User: What surface of the target does this nanobody cover? The target is a bulb-type lectin domain-containing protein from Cyanobacteriota, possibly just one domain of it.

Target sequence: MATLTLKNLYCIETEDIGADEPYLRVNGSRKWSSNSLNTGEDVDLFDRNGNPLKITFSGQAVISLYDSDGNHWYDRDDFLGSWTVTNQEIGRGDQLAFFNLDGANYQLAYEVTF

Starting nanobody: QVQLQESGGGLVQAGGSLRLSCAASAALSRFDALGWYRQAPGKERAAAAAAYRGGGTWAADSVKGRFTISRDNAKNTVYLQMNSLKPEDTAVYYCAALRRGGNEFDYWGQGTQVTVSS

Predicted starting complex, target first:
């Protein structure tokens, strides 16, 4: 068992003109979302109670970033990329993941602990 | 091919300050992010600070409030100002750059040693 702490999401470039509506999944489960994040903005990541956003996992955790900017009936959320961590990162301190698909560019700061 | 060259490392007493420089062979506007990583003895590299296209910055929890990343675009140079240094800050410090559209830091310097004595 390991703990993934998601700490900060920085938007280097939005997927589309205007702000994105990003959300994060870990191993397929949505763990965080925002109604708005634009180029040059960041957000510290917390759960709904304002506590650090922590996810326990075994083996590996696949972090996926999406933009929910569809207002059309046929529009699907845009996949912006994924980043895989394992328990081998326990004790390495803060690390940076990047998500750069579909014209977007985001940086996620995270850490893996016991 | 982009080259990054660190300088400014050395030996410093705990509580002291040090400023690292990273000279790039290309304009800094060519990168989506510029960063400083550090590798302590027996550990893998960890991110210490980053600066982004558009002006935002980030610092790791272990150095937040003590380290500041900045840039001088006219000199193609990135800096890391390190204050209130502690023995656990002892590491090789690497400059890194993320090309525009990149998904991980593509360019790395050779590193500069920082040693903080108690």

Reply: It covers several strands and their adjoining loops. The target's Y10, I12, L96 and F98 offer packing surfaces, surrounded by polar residues such as K7, D94, N100 and N105. All three of the binder's CDR loops take part, as does its framework. Every structure and outcome here is a computer prediction, with binding judged by a model's score for the interface rather than by measurement.

Numbering is sequential along each chain and follows no antibody scheme. Each step makes substitutions in the best binder so far, called the reference.

User: What does G54→L do in CDR2?

Reply: G54→L is superior to the starting design by the score. Glycine has no steady partner, whereas leucine rests against the target's E13 and T39, plausibly covering surface that was left bare. The backbone hydrogen bond to target Y10 also moves from binder G56 to G55. L54 is carried forward.

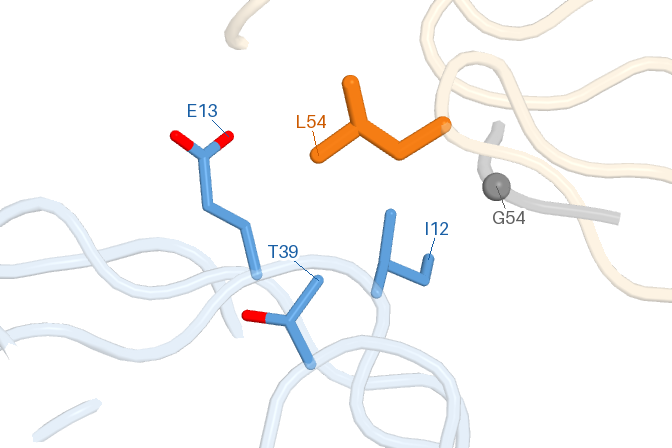
G54→L beside target I12, E13 and T39, with the old side chain gray, the new one orange and target residues blue. Here and below, any dashes link polar atoms that lie close in one sampled model; the text follows the consensus of the predictions, so the two can differ.

User: How about D32→R + W58→L?

Reply: This pair is far inferior by the score. In the reference, D32 in CDR1 hydrogen-bonds to target N105, and W58 in CDR2 lies across target N8, L96 and A109. The variant has no reliably predicted placement. Reversing a charge or shrinking a broad aromatic side chain could each be responsible.

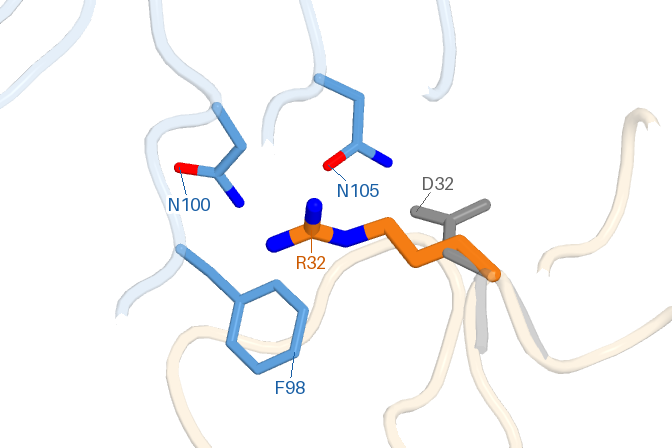
D32→R near target F98, N100 and N105, with the variant laid onto the reference pose.

User: What happens with L54→M + F105→D?

Reply: By the score, the result is much inferior, and the model cannot dock it with confidence. Before the change, L54 meets target E13 and T39, while F105 in CDR3 covers target L96 and F98. Putting a carboxylate against that hydrophobic patch seems the likelier problem, although methionine's effect is not separated.

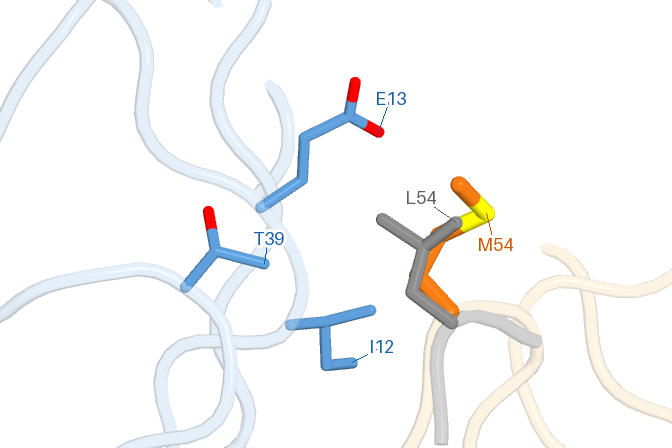
L54→M near target I12, E13 and T39, with the variant superimposed on the reference pose.

User: And N103→H in CDR3?

Reply: N103→H is about level with the reference and is not kept. Asparagine and histidine both only graze the target's W83, F98 and N100, so the ring appears to add little.

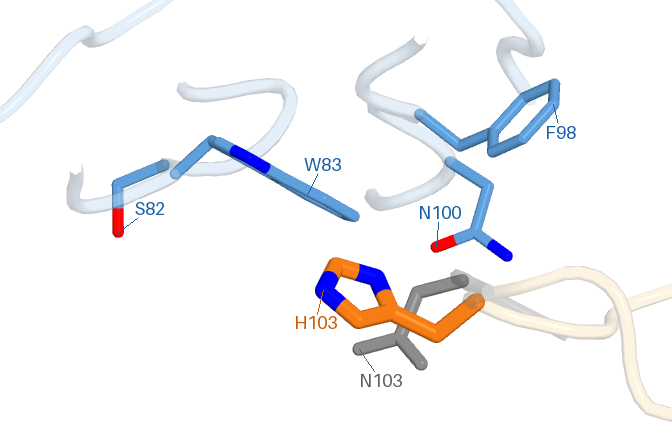
N103→H with target S82, W83, F98 and N100.

User: How does Y52→R + R53→K fare?

Reply: The score rates it far inferior. In the reference, CDR2's Y52 packs against target Y10, I12 and Q107 and hydrogen-bonds to Q107, while binder R53 forms a salt bridge with target E13. The variant's position is uncertain. Lysine keeps the positive charge, which makes losing the aromatic ring the more plausible cause, though this step cannot establish it.

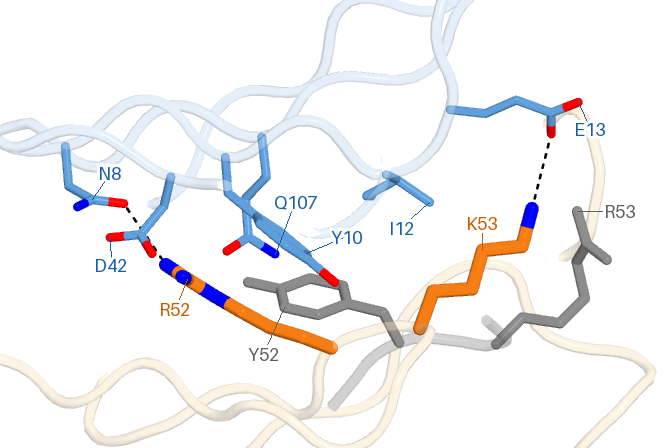
Y52→R + R53→K with target N8, Y10, I12, E13, D42 and Q107.

User: What about R99→A + E104→R in CDR3?

Reply: This combination is superior by the score and becomes the reference. Neither residue at binder position 99 has a steady contact, and both at 104 merely brush target W83 and F98. Elsewhere, framework A46 gains packing against target G93. The local contacts do not explain the gain, and neither substitution can be credited alone.

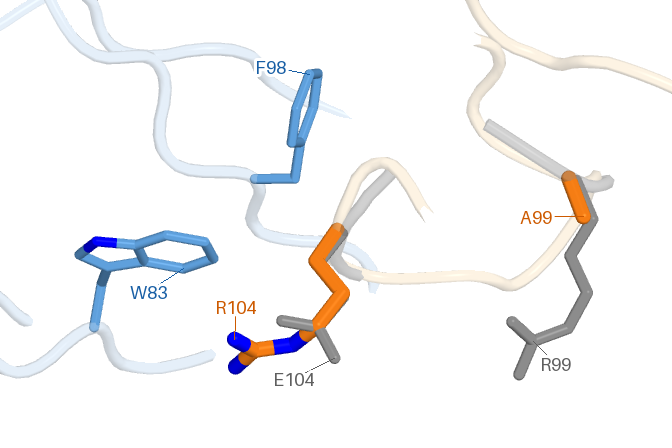
R99→A + E104→R with target W83 and F98.

User: What comes of G56→P in CDR2?

Reply: G56→P proves greatly inferior by the score. The glycine only skims target Y10, yet with proline no dependable complex is predicted. The loop may need a backbone shape, or a tight clearance, that glycine allows.

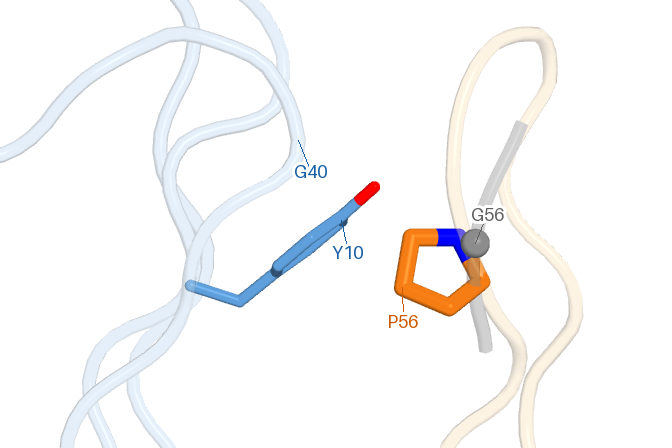
G56→P beside target Y10 and G40.

User: And G56→R + R104→L?

Reply: That variant is also far inferior by the score, with no trustworthy placement. The replaced residues make only glancing contacts, G56 with target Y10 and R104 with target W83 and F98. A need for glycine at 56 would fit both this result and the proline one, but L104 may contribute.

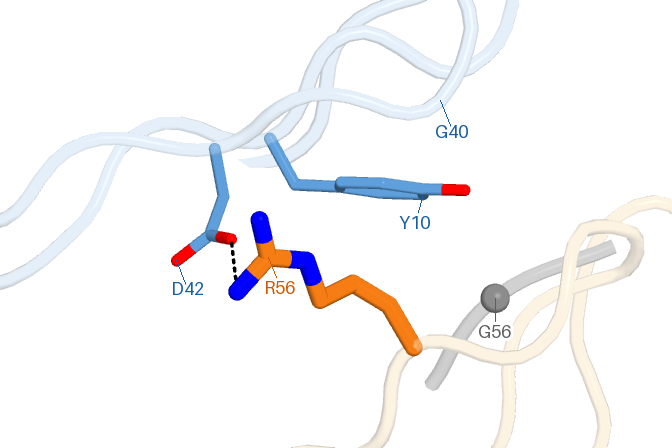
G56→R beside target Y10, G40 and D42.

User: What does F105→L do?

Reply: It leaves the design much inferior by the score. Phenylalanine spans the target's L96 and F98, while leucine reaches only F98. Binder D32 also ends up near the similarly charged target E13. Since leucine is hydrophobic too, the patch seems to need the reach and flat face of the ring.

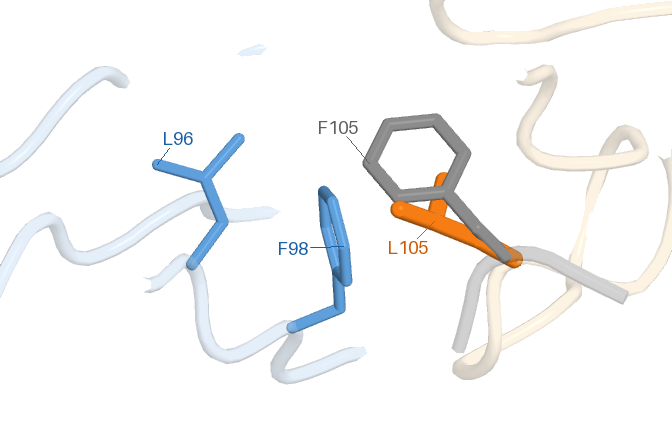
F105→L with target L96 and F98.

User: How does L54→R + R104→E compare?

Reply: By the score it is far inferior to the reference. Binder position 54 trades packing against target E13 for a salt bridge with it, and position 104 loses its faint touch on target W83 and F98. An exposed salt bridge may not repay the cost of shedding water, but the two substitutions' effects cannot be separated.

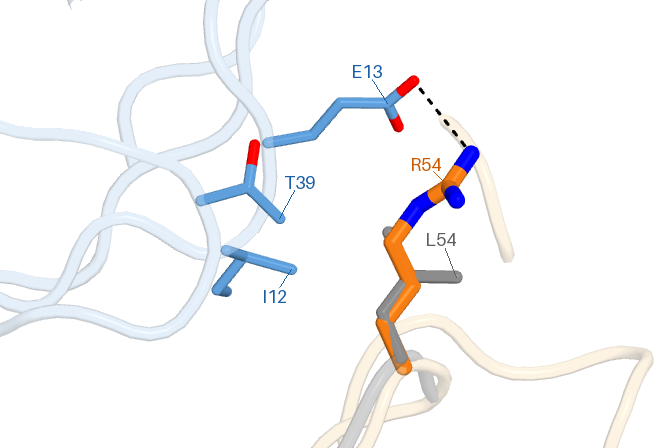
L54→R beside target I12, E13 and T39.

User: What is the outcome of A33→V + G55→P?

Reply: The pair is superior by the score, and both substitutions are carried forward. In CDR1, valine reaches target I12, where alanine has no steady contact. Proline gives up G55's backbone hydrogen bond to target Y10 and sits lightly against target Y10 and G40.

The wider interface adjusts too. Binder D32 gains packing with target I12, W58 with target D94, and D61 forms a salt bridge with target K7. Meanwhile binder A46 leaves target G93, Y52 leaves target I12, and R53 loses its bridge to target E13. Added hydrophobic contact or a stiffer CDR2 could each explain the gain.

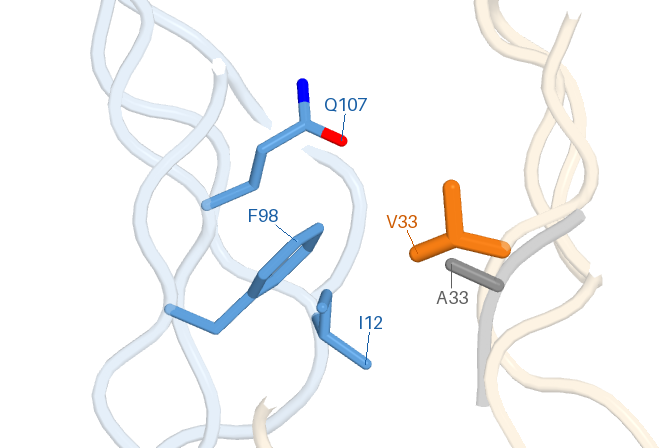
A33→V with target I12, F98 and Q107.

User: What about G102→S in CDR3?

Reply: The score is essentially unchanged, so the reference stands. Glycine lies at the fringe of target N100 and N105. With serine there is a backbone hydrogen bond to target N105, and binder N103 packs against target F98. These added contacts bring no clear predicted benefit.

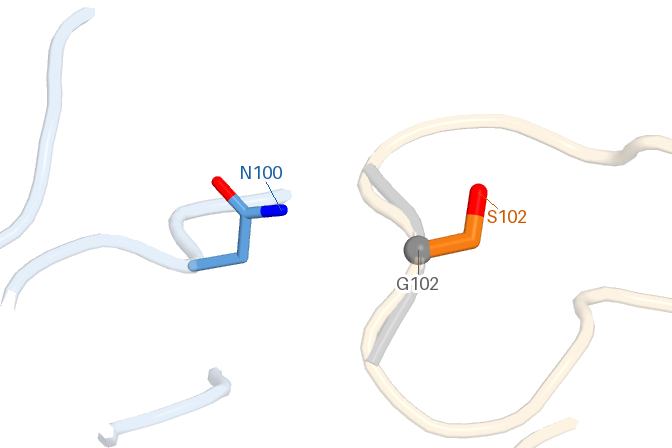
G102→S near target N100.

User: And its neighbour, G101→S?

Reply: G101→S is comparable to the reference and is not adopted. Both residues make a backbone hydrogen bond to target N100, which presumably explains why a small side chain matters so little.

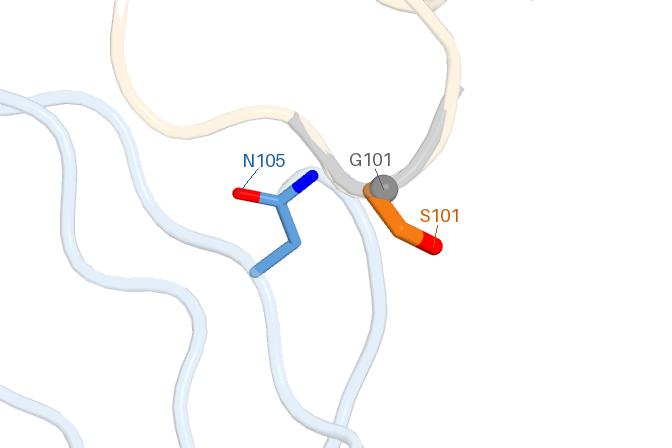
G101→S near target N105.

User: How does D32→V turn out?

Reply: D32→V is far inferior by the score. Valine still packs against target I12 but cannot make aspartate's hydrogen bond to target N105. Binder V33 also loses target I12, and L54 loses target T39. The polar contact may help seat both CDR1 and CDR2.

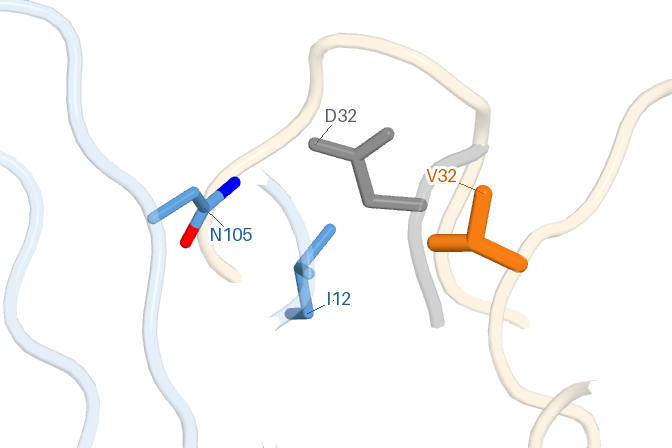
D32→V with target I12 and N105.

User: What follows from D32→N + Y52→A?

Reply: A design that is much inferior by the score. Asparagine keeps the hydrogen bond to target N105 but no longer packs against target I12. Alanine still meets target Y10 but loses both packing and hydrogen bonding with target Q107. New backbone hydrogen bonds, from binder P55 to target Y10 and from binder G102 to target N100, apparently do not compensate.

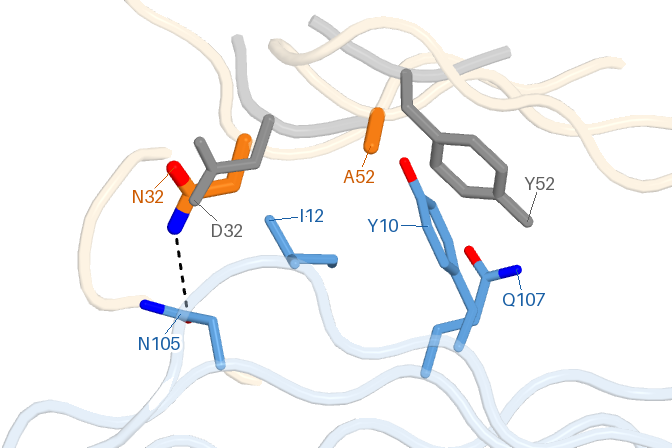
D32→N + Y52→A with target Y10, I12, N105 and Q107.

User: And Y52→F + W58→Y?

Reply: These aromatic swaps come out far inferior by the score. F52 keeps the packing against target Y10 and Q107 but lacks the hydroxyl that bonds to Q107. Y58 still covers target L96 and A109, but loses target N8 and exchanges packing on target D94 for a hydrogen bond.

In the binder's framework, Y37, A46 and A47 gain packing, while D61 loses both its backbone hydrogen bond and its like-charge approach to target D94. Binder N103 also comes off target N100. Aromatic character alone seems insufficient at one or both positions.

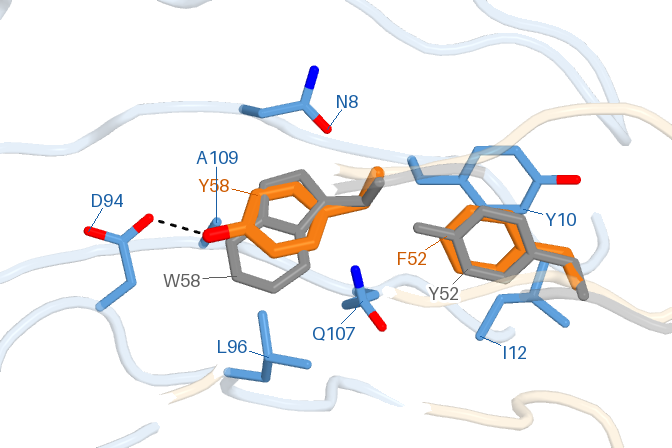
Y52→F + W58→Y with target N8, Y10, I12, D94, L96, Q107 and A109.

User: What does D32→Q + L98→G give?

Reply: By the score it is greatly inferior, and its docking is unreliable. In the reference, D32 engages target I12 and N105, and L98 in CDR3 rests on target F98. Glutamine is longer and uncharged, while glycine removes a hydrophobic side chain and may loosen the loop. Either could account for the drop.

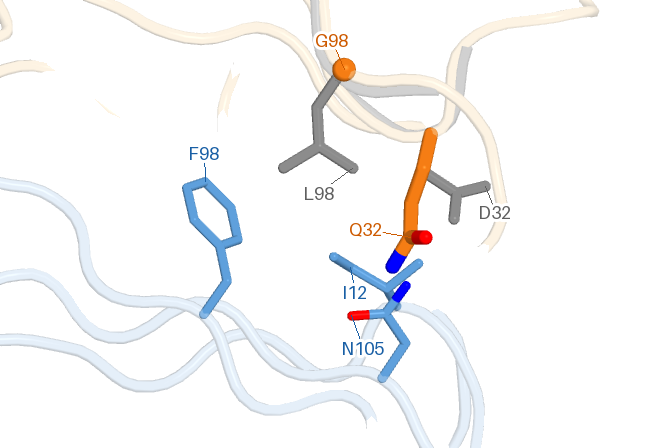
D32→Q + L98→G near target I12, F98 and N105, with the variant laid onto the reference pose.

User: Which design is best overall, and what does this target want from a binder?

Reply: The best carries A33→V + G54→L + G55→P + R99→A + E104→R. It is far superior to the start by the score, and its interface is predicted with confidence.

Final nanobody: QVQLQESGGGLVQAGGSLRLSCAASAALSRFDVLGWYRQAPGKERAAAAAAYRLPGTWAADSVKGRFTISRDNAKNTVYLQMNSLKPEDTAVYYCAALARGGNRFDYWGQGTQVTVSS

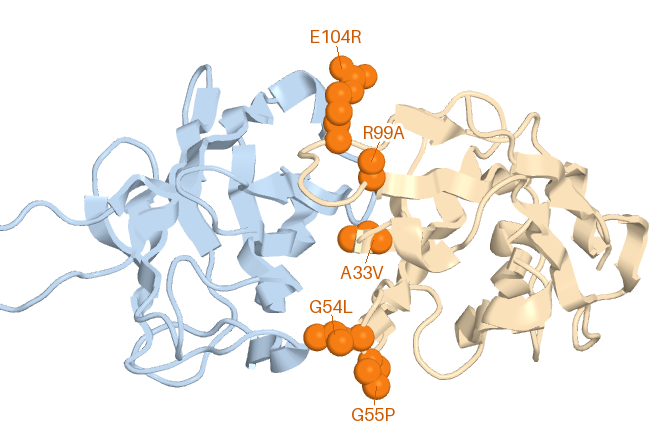
The whole final complex, with the target pale blue, the binder pale orange and side chains that differ from the start as orange spheres.

The predictions favor large aromatics over the target's strands: binder F105 across target L96 and F98, W58 across target N8, D94, L96 and A109, and Y52 against target Y10 with a hydrogen bond to target Q107. The evidence is most direct for F105, since the other two change only in pairs. Aliphatic side chains extend the packing, with V33 on target I12, L54 on target T39 and L98 on target F98.

They also favor aspartate at binder position 32, hydrogen-bonded to target N105, and glycine at 56. The framework holds the target's R92 to L96 stretch through E44, R45, A47, A60 and D61, with D61 also bridging to target K7, although no step varies these positions. The substitutions tried at binder positions 101 to 103 make little difference.

For predicted binding, the changes to avoid are shrinking the aromatics, replacing D32 or G56, and giving up established packing for a new polar contact.